Designing a minibinder against a SnoaL-like domain

The target is a SnoaL-like domain-containing protein from Sordariomycetes.

Target sequence: MEVPYLSVQDLLDYLRAFNSRDYAAQHAFYAPDIELVIPDPEIGTLVGSAGVMKHYNVVHADAEENVIPLVVLSDRGNVFLQMESYFRYLKATNQTVHGYTVVPGDVTKISCCALYELDKGNKMKRITCFLFKQEKLGQVDVEERIRDTESRAQPDLKL

Starting binder sequence: MTFEDYRELIEEVRERFPDHPESAREVALLIVEGYIQAVDDDDDDDDDDEDIEELLRLARSIR

Predicted structure:
Amino acid sequence: MEVPYLSVQDLLDYLRAFNSRDYAAQHAFYAPDIELVIPDPEIGTLVGSAGVMKHYNVVHADAEENVIPLVVLSDRGNVFLQMESYFRYLKATNQTVHGYTVVPGDVTKISCCALYELDKGNKMKRITCFLFKQEKLGQVDVEERIRDTESRAQPDLKL
Amino acid sequence: MTFEDYRELIEEVRERFPDHPESAREVALLIVEGYIQAVDDDDDDDDDDEDIEELLRLARSIR
């Protein structure tokens, strides 16, 4: 039997879909019973494409999010991603994913990783996310910060 | 996430990357860095040093 596999390029395509809000392309990677485990106990595990969409529709209503990969490791049935994600807020809110109160133009950053488990059809069955750090950066140039993160990434991970 | 959550994740990583133990060790060490960052965001506690050393031992044992 063949072992499930996603290449680094496949994972980058998934991240491109996520960053461009191409939900059809993003969700094409998901198994029907995908579990996306968020490290916030008030959110917990998102189940299926519908659960994932419900969460991200809320998050992205207020903010532009860009995930920047730093490390990608792929080894049969499993993928590891270390990333930094930037949120630039379009609206004032106190209901950010990480509990910050923000105003329009504020940028926040999370440093995190994810482990991806694949099913036998090479679909993502379970994504487990881990938060290392979160920062409220204020009114900074988000594109400059993204370029800084990209300068620290492994070769060939530019989206 | 608690200390036990981090410990269990490191053990899971050991099993997930069987053909690349050096990559698994790298991942486990990144997870330890995540724990260190999480405990630094709380009030400091000397007991955290023992927990950090245990997680480091587990990560470094991956071969």
């Amino acid at each position: 039997m063949e072992v499930p596999y996603l290449s680094v390029q496949d994972l980058l395509d998934y991240l491109r879909a996520f960053n461009s809000r191409d939900y059809a392309a993003q969700h094409a990677f998901y198994a029907p019973d995908i579990e996306l485990v968020i490290p916030d106990p008030e959110i917990g595990t998102l189940v299926g494409s519908a659960g994932v969409m419900k969460h991200y529709n809320v998050v992205h209503a207020d903010a532009e999010e860009n995930v920047i990969p730093l490390v990608v490791l792929s080894d049969r049935g499993n993928v590891f991603l270390q990333m930094e994600s930037y949120f630039r807020y379009l609206k004032a809110t106190n209901q950010t994913v990480h509990g910050y109160t923000v105003v329009p133009g504020d940028v926040t950053k999370i440093s995190c990783c994810a482990l991806y488990e694949l099913d036998k059809g090479n679909k993502m069955k379970r994504i487990t996310c881990f938060l290392f750090k979160q920062e409220k950066l204020g009114q900074v140039d988000v594109e400059e910060r993204i370029r800084d993160t990209e300068s620290r990434a492994q070769p060939d991970l530019k989206l | 996430m608690t200390f036990e959550d981090y410990r269990e994740l490191i053990e899971e990583v050991r099993e997930r990357f069987p053909d690349h133990p050096e990559s698994a060790r790298e991942v486990a060490l990144l997870i330890v860095e995540g724990y260190i960052q999480a405990v630094d965001d709380d009030d400091d506690d000397d007991d955290d040093d023992e927990d950090i050393e245990e997680l480091l031992r587990l990560a470094r044992s991956i071969r």

Every structure and binding outcome here is a computed prediction, with no laboratory measurement behind it.

Trial 1. Do F17Y and Q37S sacrifice predicted binding strength relative to the parent, the best design so far?

Result: Yes, predicted strength is sacrificed. In the parent, Phe17 on the binder's first helix rests against the target's Asp75, Asn78, Val79 and Phe80, while Gln37 on the second helix touches target Lys133. Tyrosine adds a hydroxyl that may be awkward to bury, and serine shortens the reach. The variant cannot be placed reliably on the target, and neither mutation can be singled out. The starting design remains the parent.

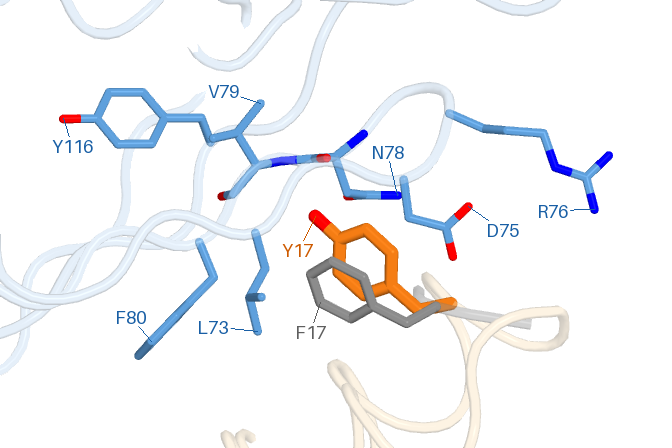
F17Y near target Asp75, Asn78, Val79 and Phe80, with the variant laid onto the parent's pose; close-ups show the old side chain in gray, the new one in orange and target residues in blue. Throughout, dashed lines are the polar contacts of just the one model drawn; the text goes by what most predictions agree on, which may be fewer bonds.

Trial 2. Is predicted binding worse or better with L9S?

Result: Worse. Leu9, on the first helix, lies against the target's Leu115 and Phe130. With serine there, no dependable complex emerges. A small polar side chain probably leaves this hydrophobic patch uncovered, and the mutation is dropped.

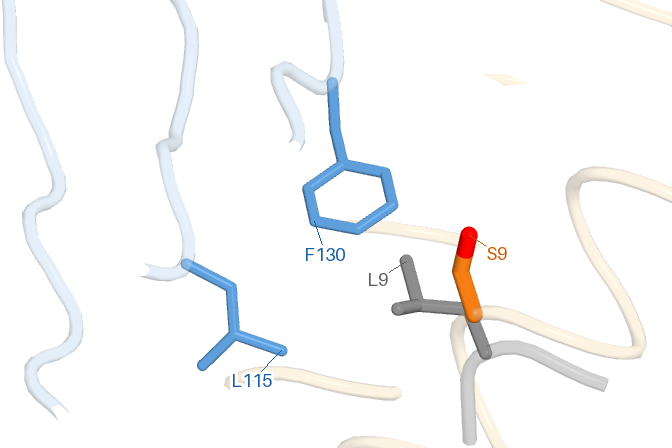
L9S beside target Leu115 and Phe130.

Trial 3. Following F17L, how does the binder compare with the parent in modelled binding?

Result: It is predicted to bind worse. The binder's position becomes uncertain even though leucine is also hydrophobic. This suggests that the surface from target Asp75 to Phe80 needs the size or flat shape of the ring. Phe17 stays.

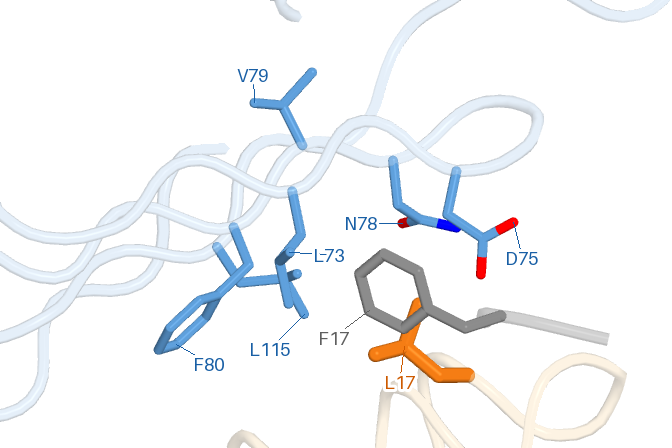
L9's neighbour is not drawn.

Trial 4. What is the call on L9R with G34V: keep, cut or indifferent?

Result: Cut; predicted binding worsens. Arginine brings a charge to the position facing target Leu115 and Phe130. Valine adds bulk on the second helix, where Gly34 only grazes target Phe132. Either could be disruptive, and the model offers no trustworthy arrangement to tell them apart.

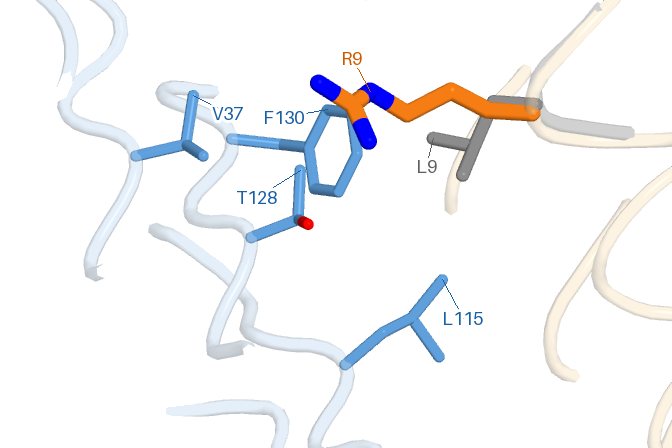
L9R near target Leu115, Thr128 and Phe130, with the variant laid onto the parent's pose.

Trial 5. Do R16D, H20Y and L30I sacrifice predicted binding strength?

Result: Yes, it falls. The binder's Arg16, on the first helix, hydrogen-bonds to target Asn78 and forms a salt bridge with Glu117. His20, in the following loop, touches target Asp75, and Leu30, on the second helix, touches Gln82. The variant has no reliable placement. Putting an acid opposite Glu117 is a plausible cause, though the mutations are not separated here. The parent stands.

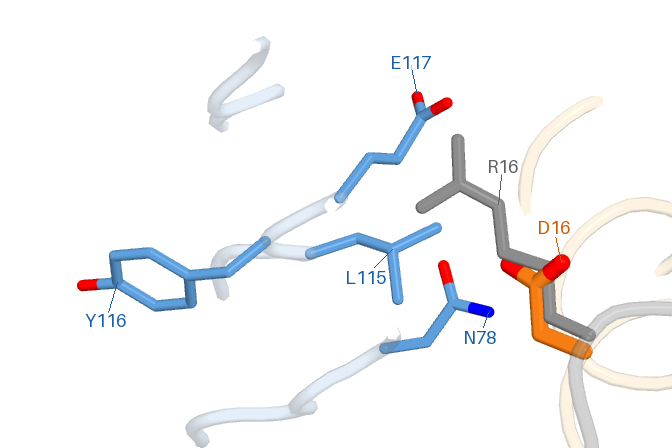
R16D beside target Asn78, Leu115 and Glu117.

Trial 6. Is modelled binding worse or better with L9M and L30M?

Result: Neither; it is about the same. The binder's Met9 keeps target Leu115 and Phe130 and reaches Cys113, while Met30 keeps Gln82 and reaches Val71. Both sites appear to tolerate a flexible hydrophobic chain, but the wider contact brings no clear benefit, so the parent is unchanged.

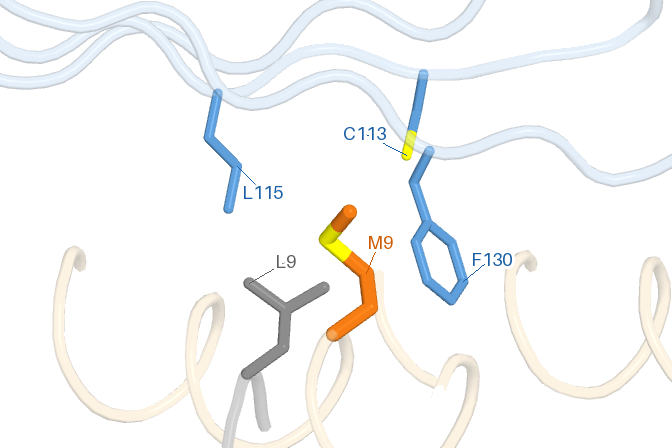
L9M beside target Cys113, Leu115 and Phe130.

Trial 7. Following L30I alone, how does predicted binding compare with the parent's?

Result: The binder is predicted to bind far better. Where Leu30 meets only target Gln82, Ile30 also sits against Val71 and Phe80. The binder's Asp5 and Tyr6 settle onto target Phe130 as well. Isoleucine branches closer to the backbone than leucine does, which may suit these strand residues and seat the helices better. The loss in trial 5 therefore seems to stem from its other mutations. This variant becomes the parent.

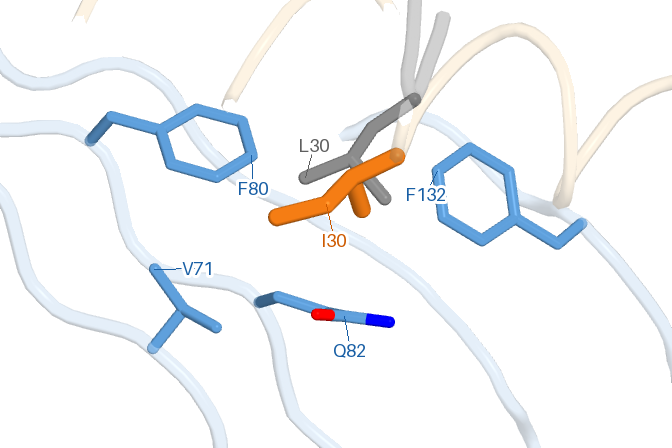
L30I beside target Val71, Phe80 and Gln82.

Trial 8. Keep, cut or indifferent on R16A, F17I and P18D?

Result: Cut; predicted binding worsens sharply. Alanine cannot make the side-chain bonds of Arg16 to target Asn78 and Glu117, and isoleucine removes the ring that lies on Asp75 and Asn78. Pro18 has no lasting contact to lose. No convincing complex forms, which fits the earlier cost of replacing Phe17, though the blame cannot be divided.

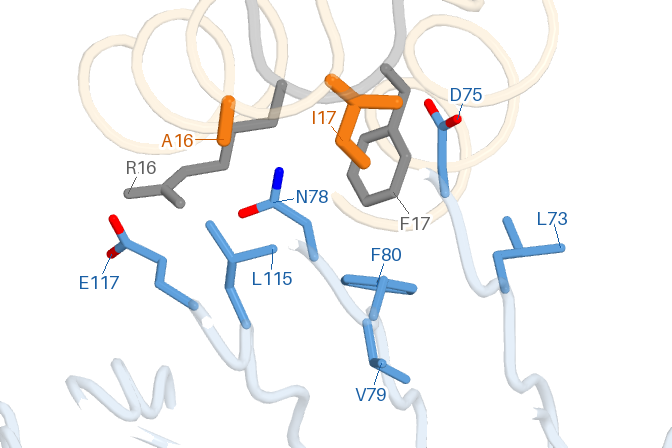
R16A and F17I near target Asp75, Asn78, Phe80 and Glu117.

Trial 9. Is predicted strength sacrificed by M1F, S23V and I31S?

Result: Yes, it is. At the binder's N-terminus, Phe1 covers target Pro39, Phe130 and Leu131 just as methionine does. On the second helix, Val23 reaches target Val71, Leu73 and Phe80, whereas serine only skims Leu73. Position 31 brushes target Phe132 before and after. The binder shifts, however: Leu9 and Val13 find new contacts, while Asp5 and Tyr6 leave target Phe130 and Tyr6 also leaves Phe132. The new packing may come at the expense of the old, and the set is discarded.

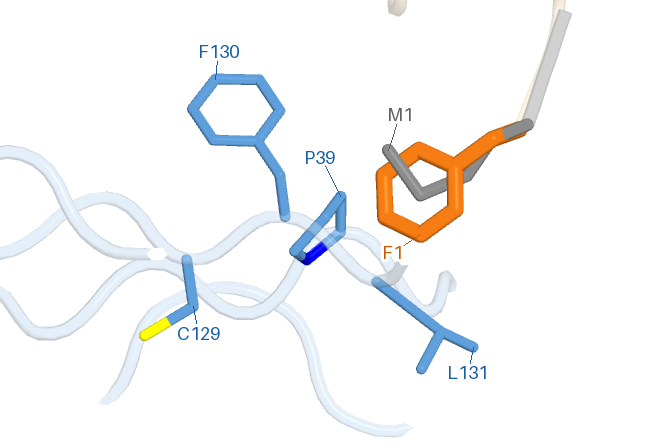
M1F beside target Pro39, Phe130 and Leu131.

Trial 10. Is predicted binding worse or better with R16Y and F17Y?

Result: Much worse. The model finds no settled way to dock this variant. Tyr16 cannot form the salt bridge to target Glu117, and Tyr17 again brings a hydroxyl to the site by Asp75 and Asn78. Either change might contribute, and neither is kept.

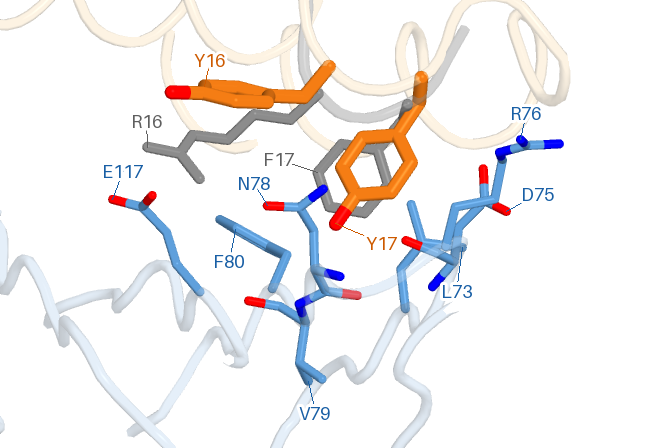
R16Y and F17Y near target Asp75, Asn78, Phe80 and Glu117, with the variant laid onto the parent's pose.

Trial 11. Following D5E and E26L, how does the binder compare with the parent?

Result: It is predicted to bind worse. Asp5, early in the first helix, lies against target Phe130, but the longer glutamate hardly reaches the ring. On the second helix, Leu26 loses the faint contact of Glu26 with target Gln154 and gains none. These small changes explain the loss only tentatively. The parent stays.

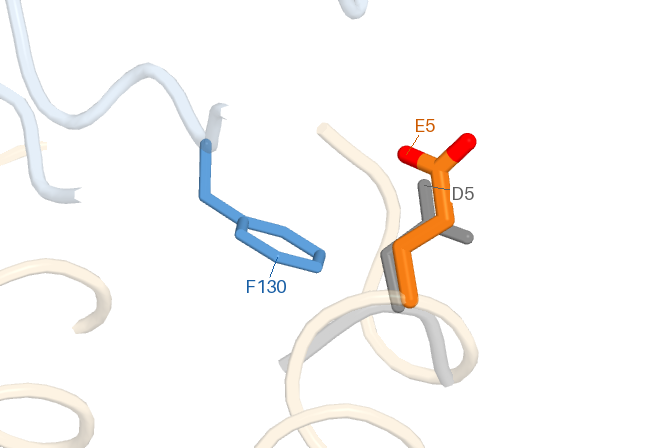
D5E beside target Phe130.

Trial 12. What is the call on L9F with H20N: keep, cut or indifferent?

Result: Keep; predicted binding improves. In this parent, Leu9 packs only against target Phe130, whereas Phe9 spans Cys113, Leu115 and Phe130. Asn20 touches target Asp75 as histidine does. A ring that covers the hydrophobic patch is the likelier explanation, but H20N may contribute, especially since Met9 reaches the same residues in trial 6 without a gain. Both mutations enter the parent.

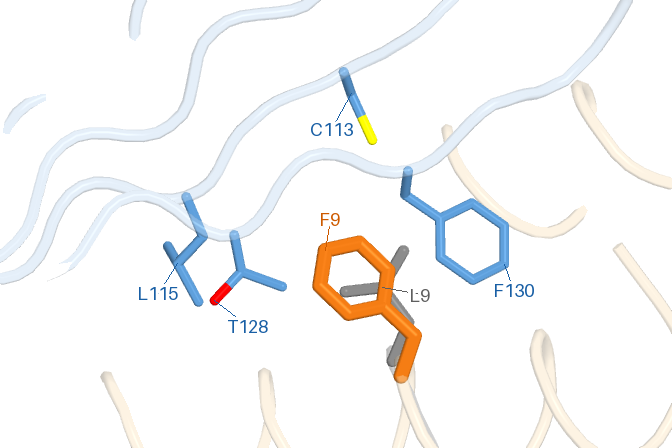
L9F beside target Cys113, Leu115, Thr128 and Phe130.

Trial 13. Does E22D sacrifice modelled binding strength?

Result: No, modelled strength is roughly preserved. Position 22, on the binder's second helix, has no persistent contact with the target as either acid, and the charge is unchanged. The parent keeps Glu22.

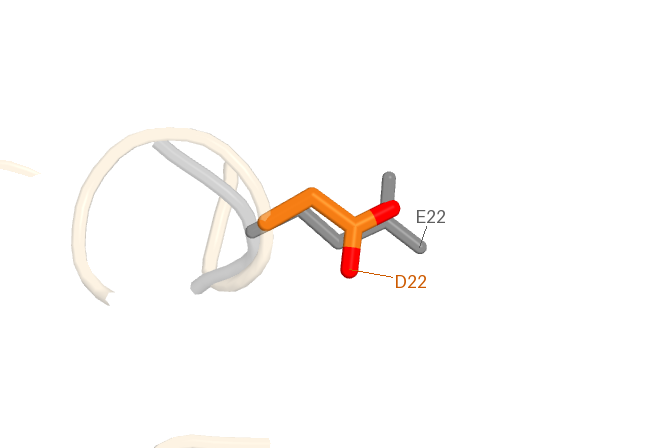
E22D, with no target residue close enough to be drawn.

Trial 14. Is predicted binding worse or better with D5M, Y6E and R16K?

Result: Far worse. The binder's Lys16 retains the backbone hydrogen bond to target Asn78 and the salt bridge to Glu117, though it loses Leu115. More changes near the N-terminus. Tyr6 lies on target Phe130 and Phe132, but Glu6 only grazes Phe132. Met5 scarcely meets Phe130, and Met1 leaves target Pro39. Trading a ring for a charge beside these aromatic residues is a likely cause, though it is not isolated. All are dropped.

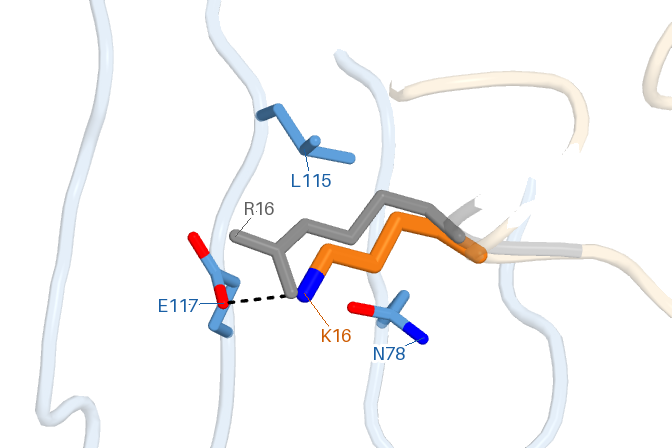
R16K beside target Asn78, Leu115 and Glu117.

Trial 15. Following M1V, D5S and Y6R, how does predicted binding compare with the parent's?

Result: It is worse. The binder's Val1 loses its hold on target Pro39, Phe130 and Leu131, and Ser5 only skims Phe130. Arg6 exchanges packing on Phe130 and Phe132 for a hydrogen bond to the backbone of Leu131, while Phe9 loses target Cys113. Further along, Phe17 gains target Leu73 and Phe80, and Pro18 gains Arg76. These gains apparently do not repay the loosened N-terminal end, and the parent stands.

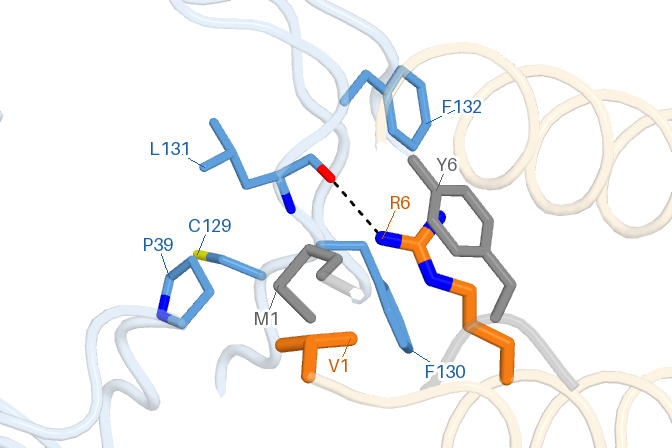
Y6R and M1V near target Pro39, Phe130, Leu131 and Phe132.

Trial 16. Keep, cut or indifferent on E22D with V27A?

Result: Keep; predicted binding improves. Asp22 again stays clear of the target. Ala27, on the second helix, still touches target Phe80, and the binder's Ile31 now joins it there, while Asp41 reaches target Lys133. Since E22D alone makes little difference to this same parent, V27A probably supplies the gain, perhaps because a smaller side chain lets the helix nestle against Phe80. Both are carried forward.

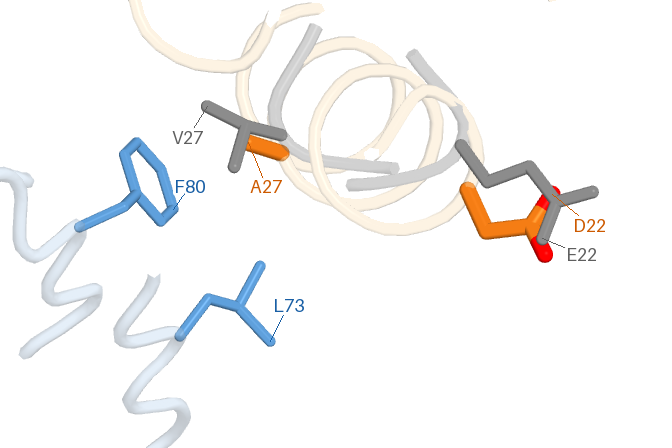
V27A and E22D, with target Leu73 and Phe80.

Trial 17. Do D5M, F9W and I30M sacrifice predicted binding strength?

Result: Yes, it declines. The binder's Trp9 leaves target Cys113 and Leu115 and lies against Pro39, Phe130, Leu131 and Phe132 instead. Met1, Met5 and Tyr6 all lose Phe130, and Met30 loses target Gln82. Ser23 gains a hydrogen bond to target Asp75, and Ile31 reaches Phe130. Tryptophan may be too large for the original patch and so displace its neighbors, but the other mutations could share the blame. None is kept.

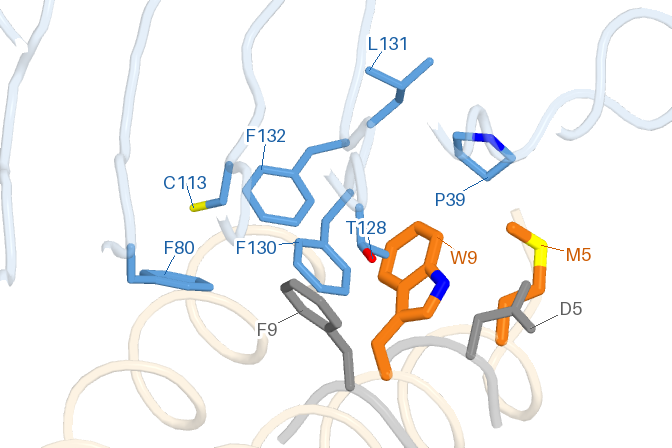
F9W and D5M near target Pro39, Cys113, Phe130, Leu131 and Phe132.

Trial 18. Is modelled binding worse or better with P18A, E33R and D49L?

Result: Better. These positions lie in the binder's loop after the first helix, its second helix and its third helix, and none holds a contact with the target before or after. Elsewhere, Phe17 gains target Leu73 and Val79, Gln37 hydrogen-bonds to target Ser111, and Asp41 leaves Lys133. A change in the binder's shape or charge could be responsible, but the contacts do not reveal the cause. This variant becomes the parent.

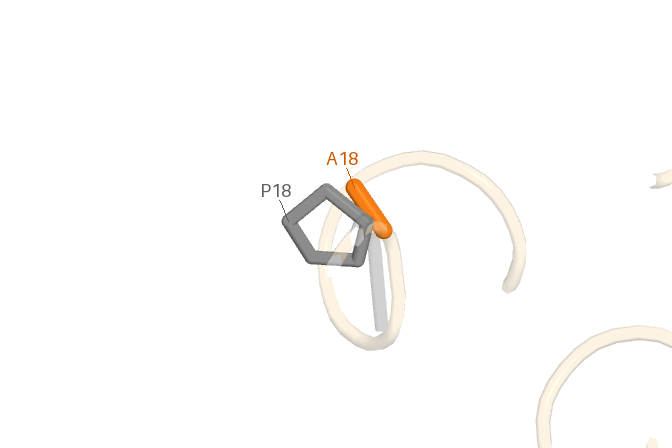
P18A, with no target residue close enough to be drawn.

Trial 19. Following M1V and R16H, how does the binder compare with the parent?

Result: It is predicted to bind comparably. The binder's Val1 keeps target Phe130 but loses Pro39 and Leu131. His16 retains the backbone hydrogen bond to target Asn78 and the packing on Leu115, and a hydrogen bond to Glu117 replaces the salt bridge. Arginine's proximity to the like-charged target Arg126 disappears, while the binder's Glu12 comes near the acidic Glu117, and Phe9 gains target Thr128. These changes may offset one another, and the salt bridge seems replaceable here. The parent stays.

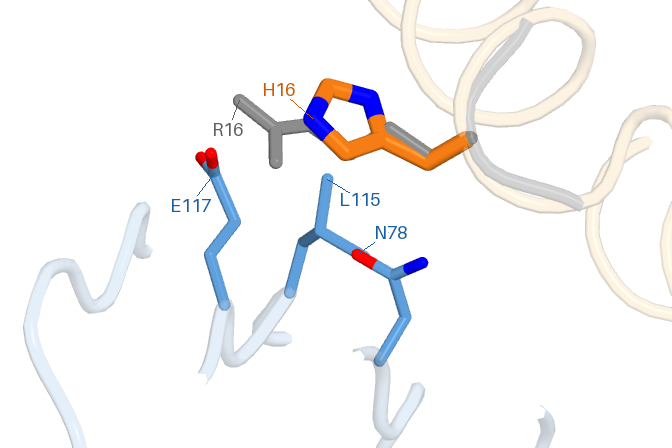
R16H beside target Asn78, Leu115 and Glu117.

The best design is the one from trial 18, carrying L9F, P18A, H20N, E22D, V27A, L30I, E33R and D49L. It is predicted to bind far better than the starting design, and its interface is modelled with confidence.

Final binder sequence: MTFEDYREFIEEVRERFADNPDSAREAALIIVRGYIQAVDDDDDDDDDLEDIEELLRLARSIR

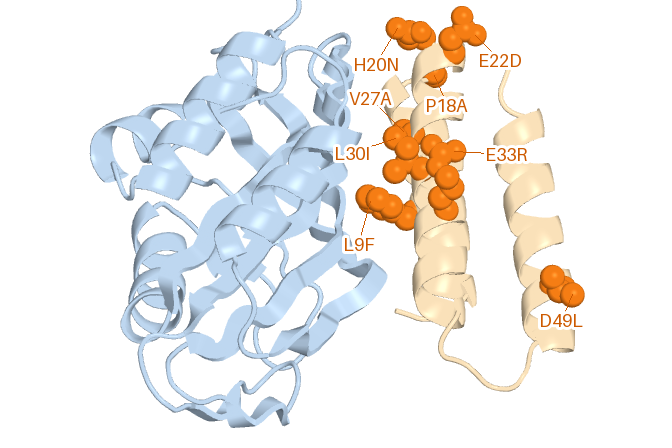
The final complex, with the target in pale blue, the binder in pale orange and the side chains that differ from the start as orange spheres.

Against this target, the predictions favor two helices laying well-fitted hydrophobic side chains across its strands. On the binder's first helix, they favor phenylalanine at 9 over target Cys113, Leu115 and Phe130, and phenylalanine at 17 along the stretch from Leu73 to Phe80. Tyr6, flanked by Met1 and Asp5, covers the area around target Phe130 and Phe132, although a variant with valine at 1 holds up. On the second helix, they favor isoleucine at 30 against target Val71, Phe80 and Gln82, the clearest single gain, and probably a small residue at 27 over Phe80.

At the polar edge, they favor a hydrogen-bond donor at binder position 16, arginine or histidine, facing target Asn78 and Glu117. The best design also pairs Asp19 with target Arg76, and Gln37 with target Ser111.

The predictions disfavor serine at binder position 9 and leucine at 17. With less certainty, because these mutations come in groups, they also disfavor a charge at 6 or 9, tryptophan at 9, aspartate, alanine or tyrosine at 16, and tyrosine or isoleucine at 17. Added contacts do not reliably help, particularly when the binder's N-terminal end loses its grip on target Phe130.